User: The target is a bacterial enzyme of the catechol 2,3-dioxygenase-like lactoylglutathione lyase family, and the binder is a nanobody.

Target: MAPQVSALDHLVLTVSDPEASVAFYTRVLGMRAERFLPADGTTRTALLFGAQKINLHVAGSEFAPHARAPRPGSADLCFLSPAPLSDWRAHLGALGVAVEEGPVPRTGATGPILSIYVRDPDGNLIEIANPAP

Starting nanobody: QVQLVESGGGLVQAGGSLRLSCAASGRTFSGLIMAWFRQAPGKEREFVAAVRRDGSTEYADSVKGRFTISRDNAKNTVFLQMNSLKPEDTAVYYCAALLFDVEKFPPEGLDYWGQGTQVTVSS

Structure prediction before any mutation:
Amino acid sequence: MAPQVSALDHLVLTVSDPEASVAFYTRVLGMRAERFLPADGTTRTALLFGAQKINLHVAGSEFAPHARAPRPGSADLCFLSPAPLSDWRAHLGALGVAVEEGPVPRTGATGPILSIYVRDPDGNLIEIANPAP
Amino acid sequence: QVQLVESGGGLVQAGGSLRLSCAASGRTFSGLIMAWFRQAPGKEREFVAAVRRDGSTEYADSVKGRFTISRDNAKNTVFLQMNSLKPEDTAVYYCAALLFDVEKFPPEGLDYWGQGTQVTVSS
Repeated sequence: MAPQVSALDHLVLTVSDPEASVAFYTRVLGMRAERFLPADGTTRTALLFGAQKINLHVAGSEFAPHARAPRPGSADLCFLSPAPLSDWRAHLGALGVAVEEGPVPRTGATGPILSIYVRDPDGNLIEIANPAP
Repeated sequence: QVQLVESGGGLVQAGGSLRLSCAASGRTFSGLIMAWFRQAPGKEREFVAAVRRDGSTEYADSVKGRFTISRDNAKNTVFLQMNSLKPEDTAVYYCAALLFDVEKFPPEGLDYWGQGTQVTVSS
């Protein structure tokens, strides 16, 4: 039997301004930020949500090994939320964050979803989705 | 983590001009989106003008053509040049800053605020 993976544990996002990204992902998306200093003295930042995380690399200062062509703004990410999209629209409005598209139906990994789209500070496409019946 | 200090307020006659300054400290100024708000007595704080990282600007309709926002990244300072002042421009003017782009500037969405400077326009 061939070995296989079971889950995505984390991804790396290359960002232009880590403070802007942390502010967006924590204030807008409700993630937690953790910062730590490894023995090499470089600050490392992770964004935590559910059972997963996003590790940040600063463009031009990526930790080795890293993606061959790391670029800010190159990601499309979809996040599930149990909160209704109406609550999301009110929350985004209170923060002045534009909804670029939606609600629209989409196909998620485990079934149909209803989605809205926003942009993060580097212009990554951020989909926020409810599972659909 | 960011401190904002306004200056340049005062009393001025209608039709006159005034230039407000806001000095920022505590992080790289060029990474901030800078804005001015104002609050007249008994009214809610309202958006006046913003300047983004790339230098693009946005103005409330009530001040377009009369006010100019600008930034000097070398001096960590944002300015508001106010021309053709009217008595309805009387307010406390607040400098504000934001860490990421937004399409609108509701006061609740701003990350940092100054203490304000009074502008009084006499008739």

Where is the site, with each chain numbered sequentially rather than by an antibody scheme?

Reply: It spans the target's helical E19, A20, A23, F24, R27, V28, A94 and L95, and its loop residues D17, G96, V97, A98 and P121. All structures and binding effects here, however believable, are only computed.

The binder's R27, in CDR1, forms salt bridges with target D17 and E19. In CDR3, L99 lies on target A23, and F100 on A23, F24, V28 and P121. Binder V102 and P106 touch target G96, E103 bonds backbone to backbone with G96 and touches A98, and D111 pairs with the target's own R27.

User: What comes of changing the binder's R to L at position 27 and F to D at 100?

Reply: Predicted binding is reduced, and no reliable pose emerges. Leucine cannot pair with target D17 and E19, while aspartate brings charge to a hydrophobic patch. Either could be responsible.

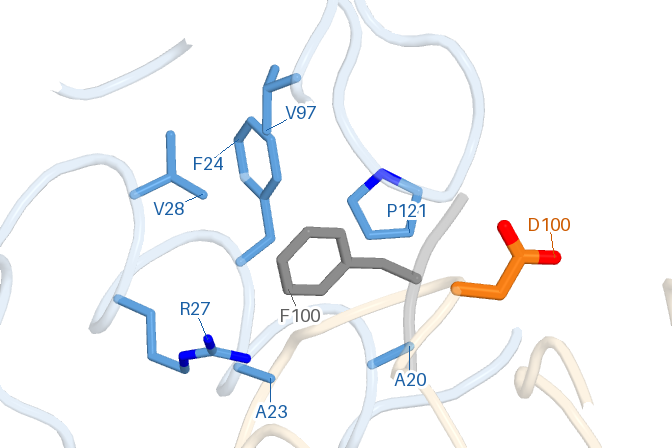
F to D at 100, overlaid on the earlier pose near target F24, V28 and P121, with the old side chain gray, the new orange and the target blue. In every panel, a dashed line is a polar contact in that particular model; only those that persist from model to model count as bonds in the text.

User: And F to V at 29 with L to I at 110?

Reply: This is predicted to bind better and becomes the reference, the design to beat. Position 29 has no stable target contact either way, and I110 only grazes target R27. Binder R27 loses its packing on E19. These contacts do not explain the gain.

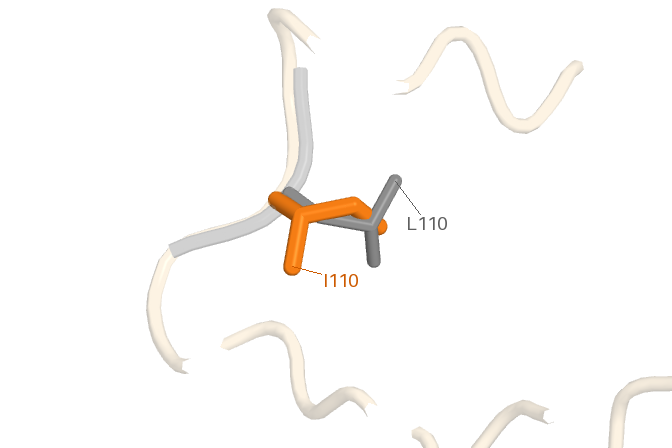
L to I at 110, with no target residue near enough to draw.

User: L to F at 99 and E to S at 103?

Reply: Predicted binding is greatly reduced, with no dependable pose. In the reference, L99 fits against target E19, A20 and A23, where a ring may be too bulky. Serine could also weaken position 103's packing on target A98.

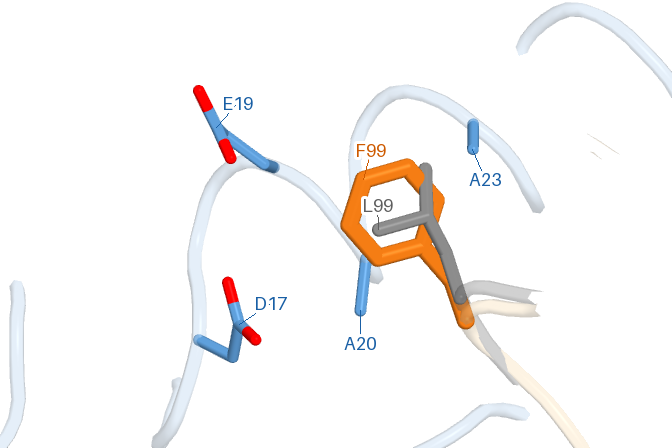
L to F at 99, beside target E19, A20 and A23.

User: L to R at 99 and V to I at 102?

Reply: Predicted binding is essentially unchanged, so the reference stays. R99 keeps only target A23 and sits near the like charge of target R27, while I102 still touches G96. Binder E108 gains a backbone hydrogen bond to target R27 and binder R27 packs on E19 again, perhaps compensating.

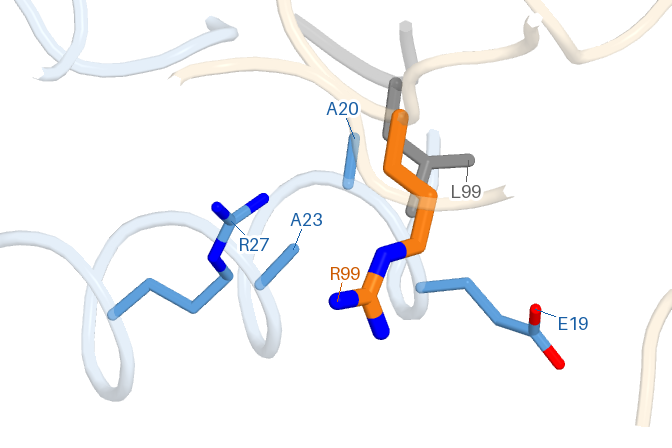
L to R at 99, near target A23 and R27.

User: V to N at 102 and P to F at 106?

Reply: The variant is far inferior by the score, and its placement is uncertain. Both original residues rest on target G96, with P106 also on L95. A polar amide or a large ring may suit that close approach poorly.

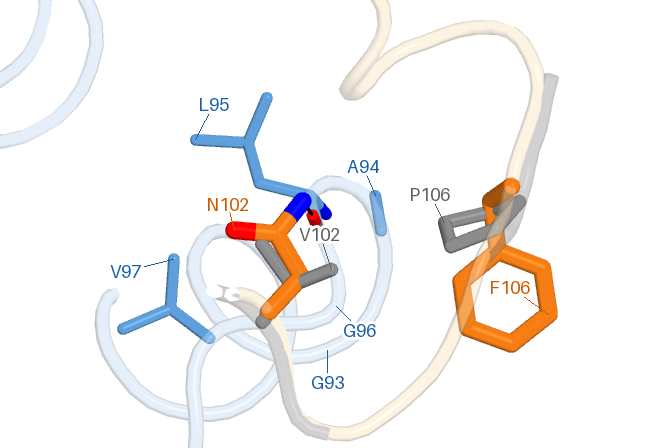
V to N at 102 and P to F at 106, by target L95 and G96.

User: F to L at 100 and E to L at 108?

Reply: Predicted binding stays about level, and neither replacement is kept. L100 holds target F24 and V28 but misses A23 and P121. L108 only brushes target A94, where glutamate also brushed R27 and L95. Binder L99 and P106 lose packing too, so the contacts do not account for the tie.

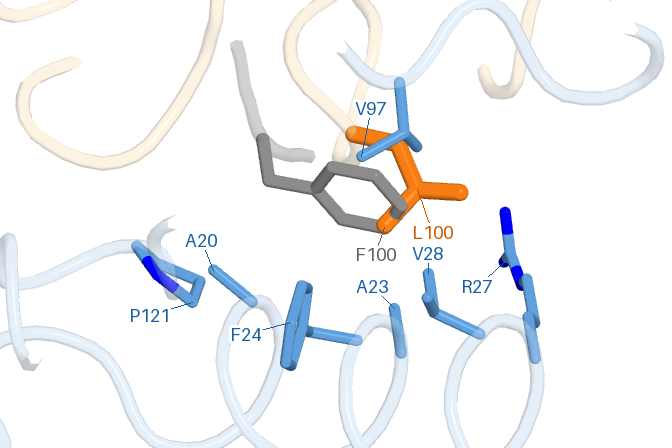
F to L at 100, among target A23, F24, V28 and P121.

User: L to H at 99 and D to S at 111?

Reply: This pair is predicted to bind worse. H99 retains target A20 and A23 but not E19, and S111 offers target R27 a hydrogen bond in place of a salt bridge. Binder F100 also leaves P121. Added contacts from binder R27 and E108 apparently fail to compensate.

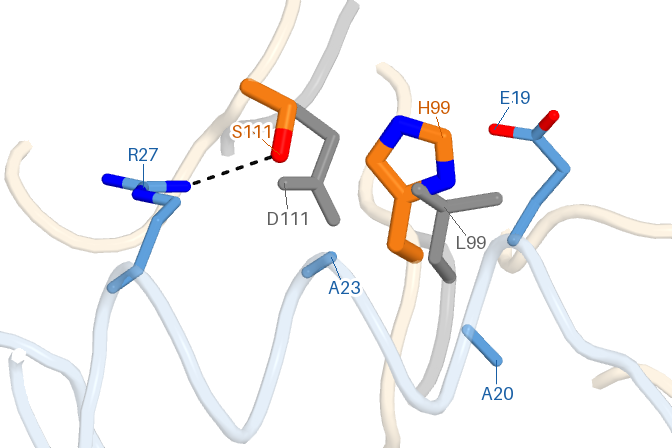
L to H at 99 and D to S at 111, near target A20, A23 and R27.

User: K to F at 104 and G to F at 109?

Reply: Predicted binding drops sharply, leaving no trustworthy pose. K104 hardly reaches target G96, whereas G109 makes a backbone hydrogen bond to target R27. Replacing a flexible glycine with a ring might distort the loop, though neither replacement is tested alone.

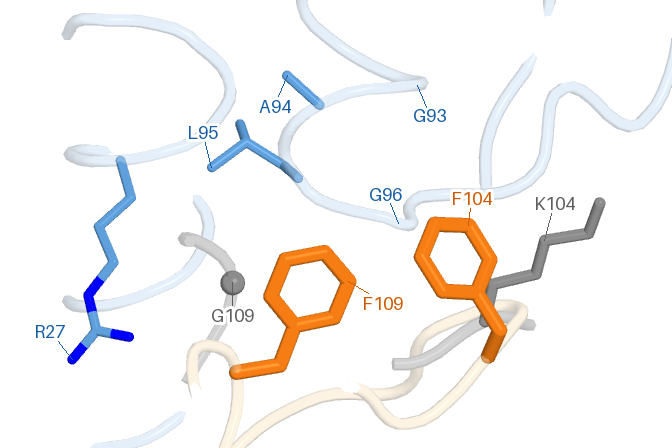
K to F at 104 and G to F at 109, near target R27 and G96.

User: P to G at 106 and D to R at 111?

Reply: This round is far inferior by the score and yields no settled pose. Glycine removes the ring resting on target L95 and G96. Arginine puts a positive charge where aspartate pairs with target R27, a likely source of repulsion.

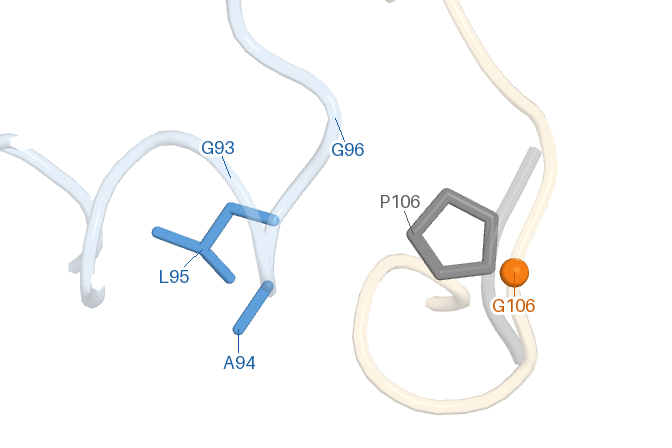
P to G at 106, beside target L95 and G96.

User: E to V at 103 and P to G at 106?

Reply: Predicted binding is improved, making this the new reference. V103 keeps the backbone bond to target G96 and the packing on A98, a nonpolar neighbor that may suit valine. G106 has no lasting contact. Proline is thus dispensable here, which points to R111 as the previous round's likelier problem.

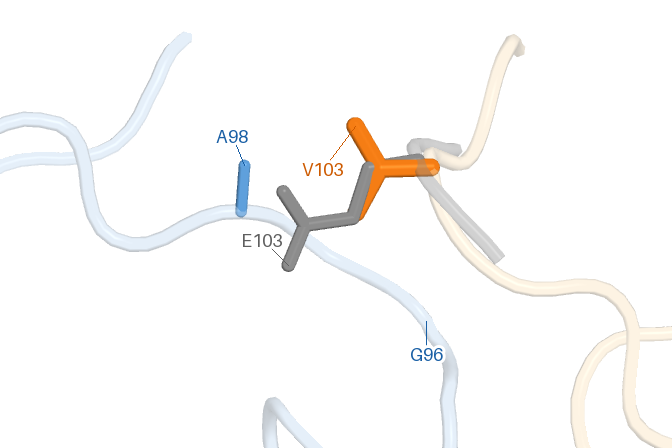
E to V at 103, against target G96 and A98.

User: R to M at 27 and V to L at 102?

Reply: Predicted binding is much reduced, without a credible pose. Methionine cannot form the salt bridges to target D17 and E19, and leucine may fit against G96 less well than beta-branched valine.

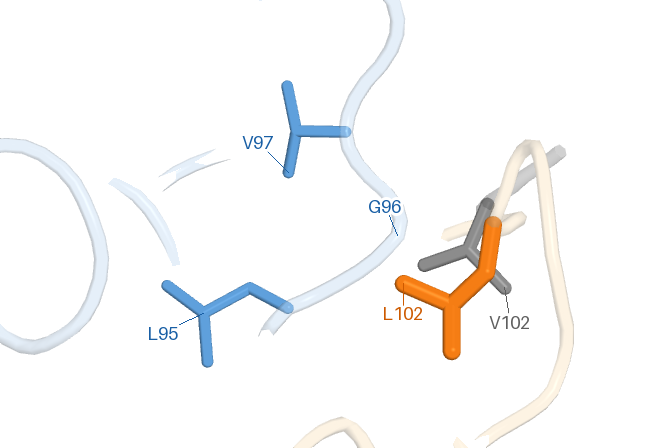
V to L at 102, overlaid on the earlier pose by target L95, G96 and V97.

User: L to V at 99 and D to G at 111?

Reply: The variant is predicted to bind far worse, and its pose is unresolved. Valine has less reach toward target E19, A20 and A23, and glycine gives up the charge pair with target R27.

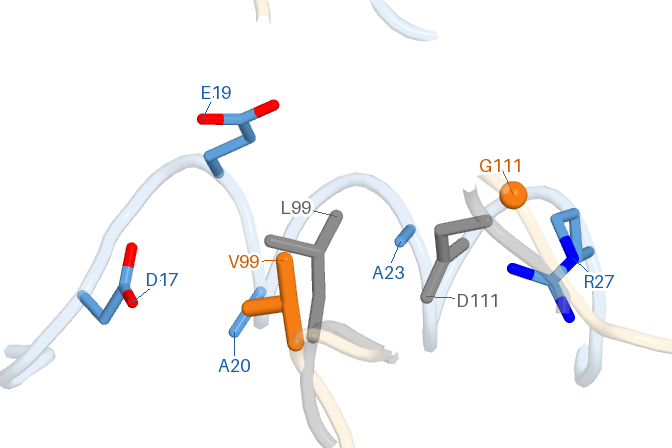
L to V at 99 and D to G at 111, overlaid on the earlier pose near target A23 and R27.

User: R to Y at 27 and L to I at 99?

Reply: By the score it is far inferior, with no reliable placement. Tyrosine offers target D17 and E19 no positive charge, and isoleucine's earlier branch may disturb the fit on A20 and A23.

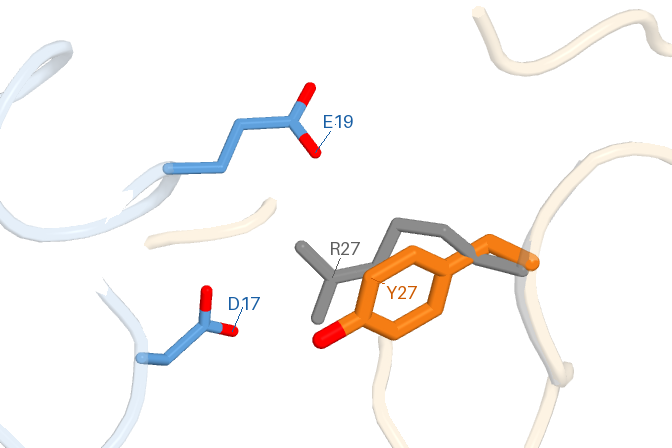
R to Y at 27, overlaid on the earlier pose beside target D17 and E19.

User: F to Y at 100 and Y to D at 112?

Reply: Predicted binding falls steeply, and no pose is convincing. Y100 brings a hydroxyl to the hydrophobic patch. Binder Y112 hydrogen-bonds to target E19, which aspartate would probably repel.

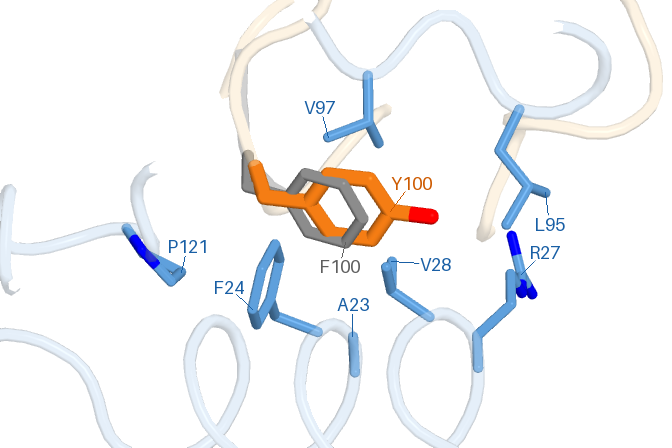
F to Y at 100, among target F24, V28 and P121.

User: F to L at 100 and D to V at 111?

Reply: Predicted binding is reduced. L100 keeps target A23 and F24 but loses V28 and P121. V111 merely skims target R27, although binder I110 gains a backbone bond to it. Since L100 appears in an earlier tie, the missing salt bridge is the likelier cause.

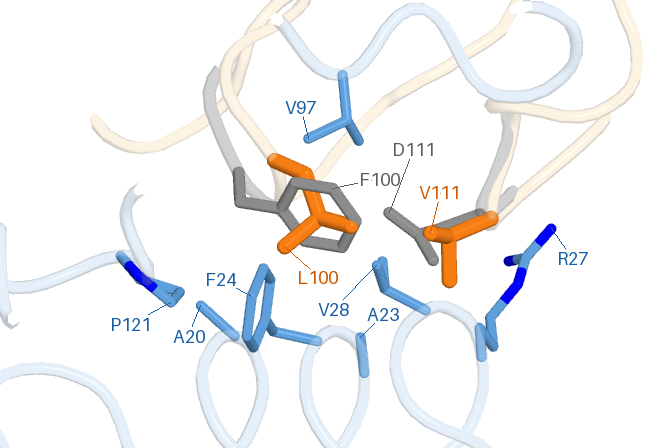
F to L at 100 and D to V at 111, near target A23, F24 and R27.

User: E to L at 108 and I to A at 110?

Reply: This is superior by the score and becomes the reference. L108 packs on target A94, as glutamate does, and adds a backbone hydrogen bond to target R27. A110, like isoleucine, scarcely meets that arginine. The new bond may help, but the credit belongs to the pair.

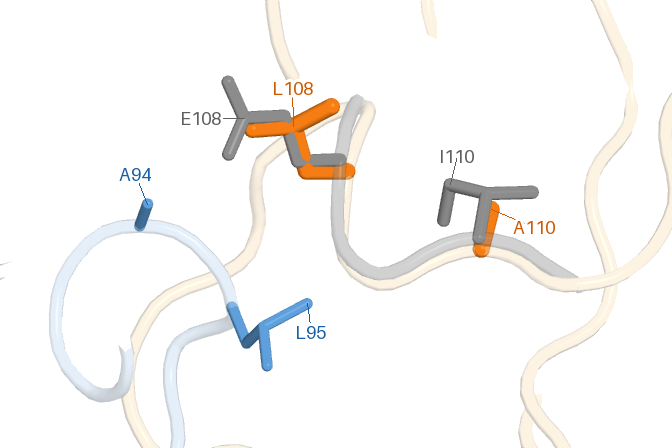
E to L at 108 and I to A at 110, near target A94 and L95.

User: F to I at 100 and V to T at 103?

Reply: Predicted binding is greatly reduced. I100 keeps target A23, F24 and V28 and adds R27, but misses V97 and P121, which the reference's ring reaches. T103 preserves valine's contacts, while binder L108 loses both of its own. Poorer filling of the patch may shift the loop.

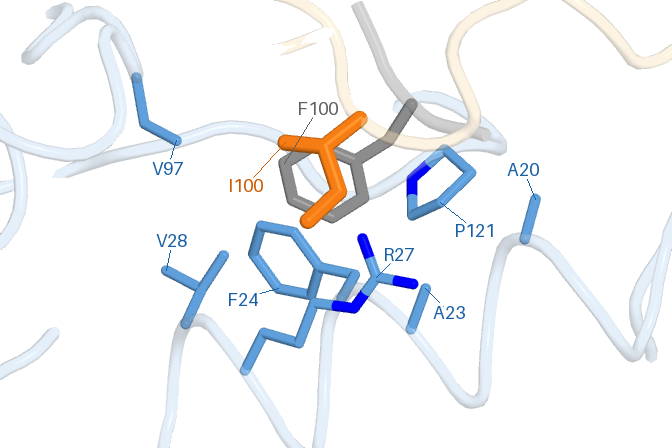
F to I at 100, among target F24, V28, V97 and P121.

User: R to S at 27 and L to E at 99?

Reply: It is predicted to bind much worse, with no dependable pose. Serine abandons the salt bridges to target D17 and E19, and glutamate adds negative charge beside that acidic pair.

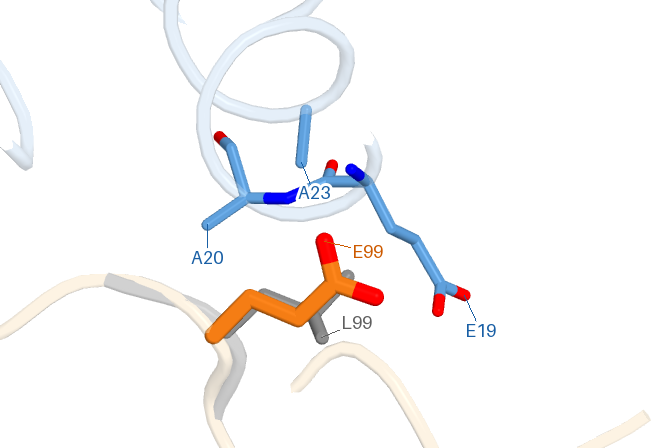
L to E at 99, overlaid on the earlier pose by target E19, A20 and A23.

User: Which design is best overall?

Reply: The reference carrying V29, V103, G106, L108 and A110. It is predicted to bind far better than the start, with a confidently modelled interface.

Its sequence: QVQLVESGGGLVQAGGSLRLSCAASGRTVSGLIMAWFRQAPGKEREFVAAVRRDGSTEYADSVKGRFTISRDNAKNTVFLQMNSLKPEDTAVYYCAALLFDVVKFGPLGADYWGQGTQVTVSS

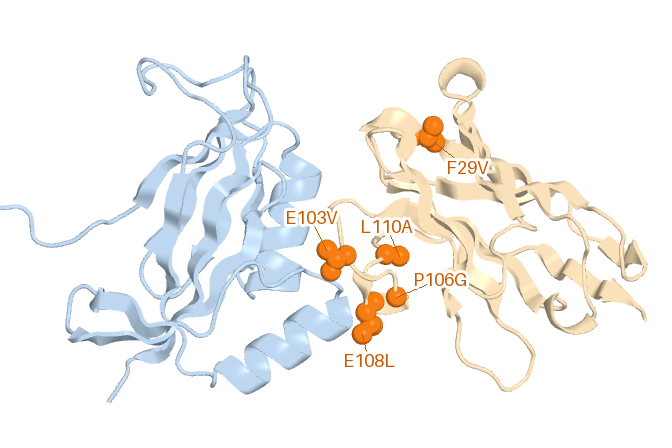
The final complex, with the target pale blue, the binder pale orange and side chains that differ from the start as orange spheres.

User: What does this target want from a binder?

Reply: The predictions favor charged anchors around a hydrophobic center, though all the evidence comes from paired replacements. Binder R27 pairs with target D17 and E19, D111 with target R27, and Y112 hydrogen-bonds to E19. Between them, F100 covers target A23, F24, V28, V97 and P121, with L99 on the adjoining helix face. Compact nonpolar V102 and V103 suit the target's G96 and A98, and L108 suits A94. The backbone bonds from 103 and 108 are worth preserving.

The predictions discourage removing the charge at binder 27 or 111, polar residues at 100, acids near target E19, and new aromatic rings at 99, 104, 106 or 109. The improvements all leave the anchors and F100 intact and adjust the residues around them.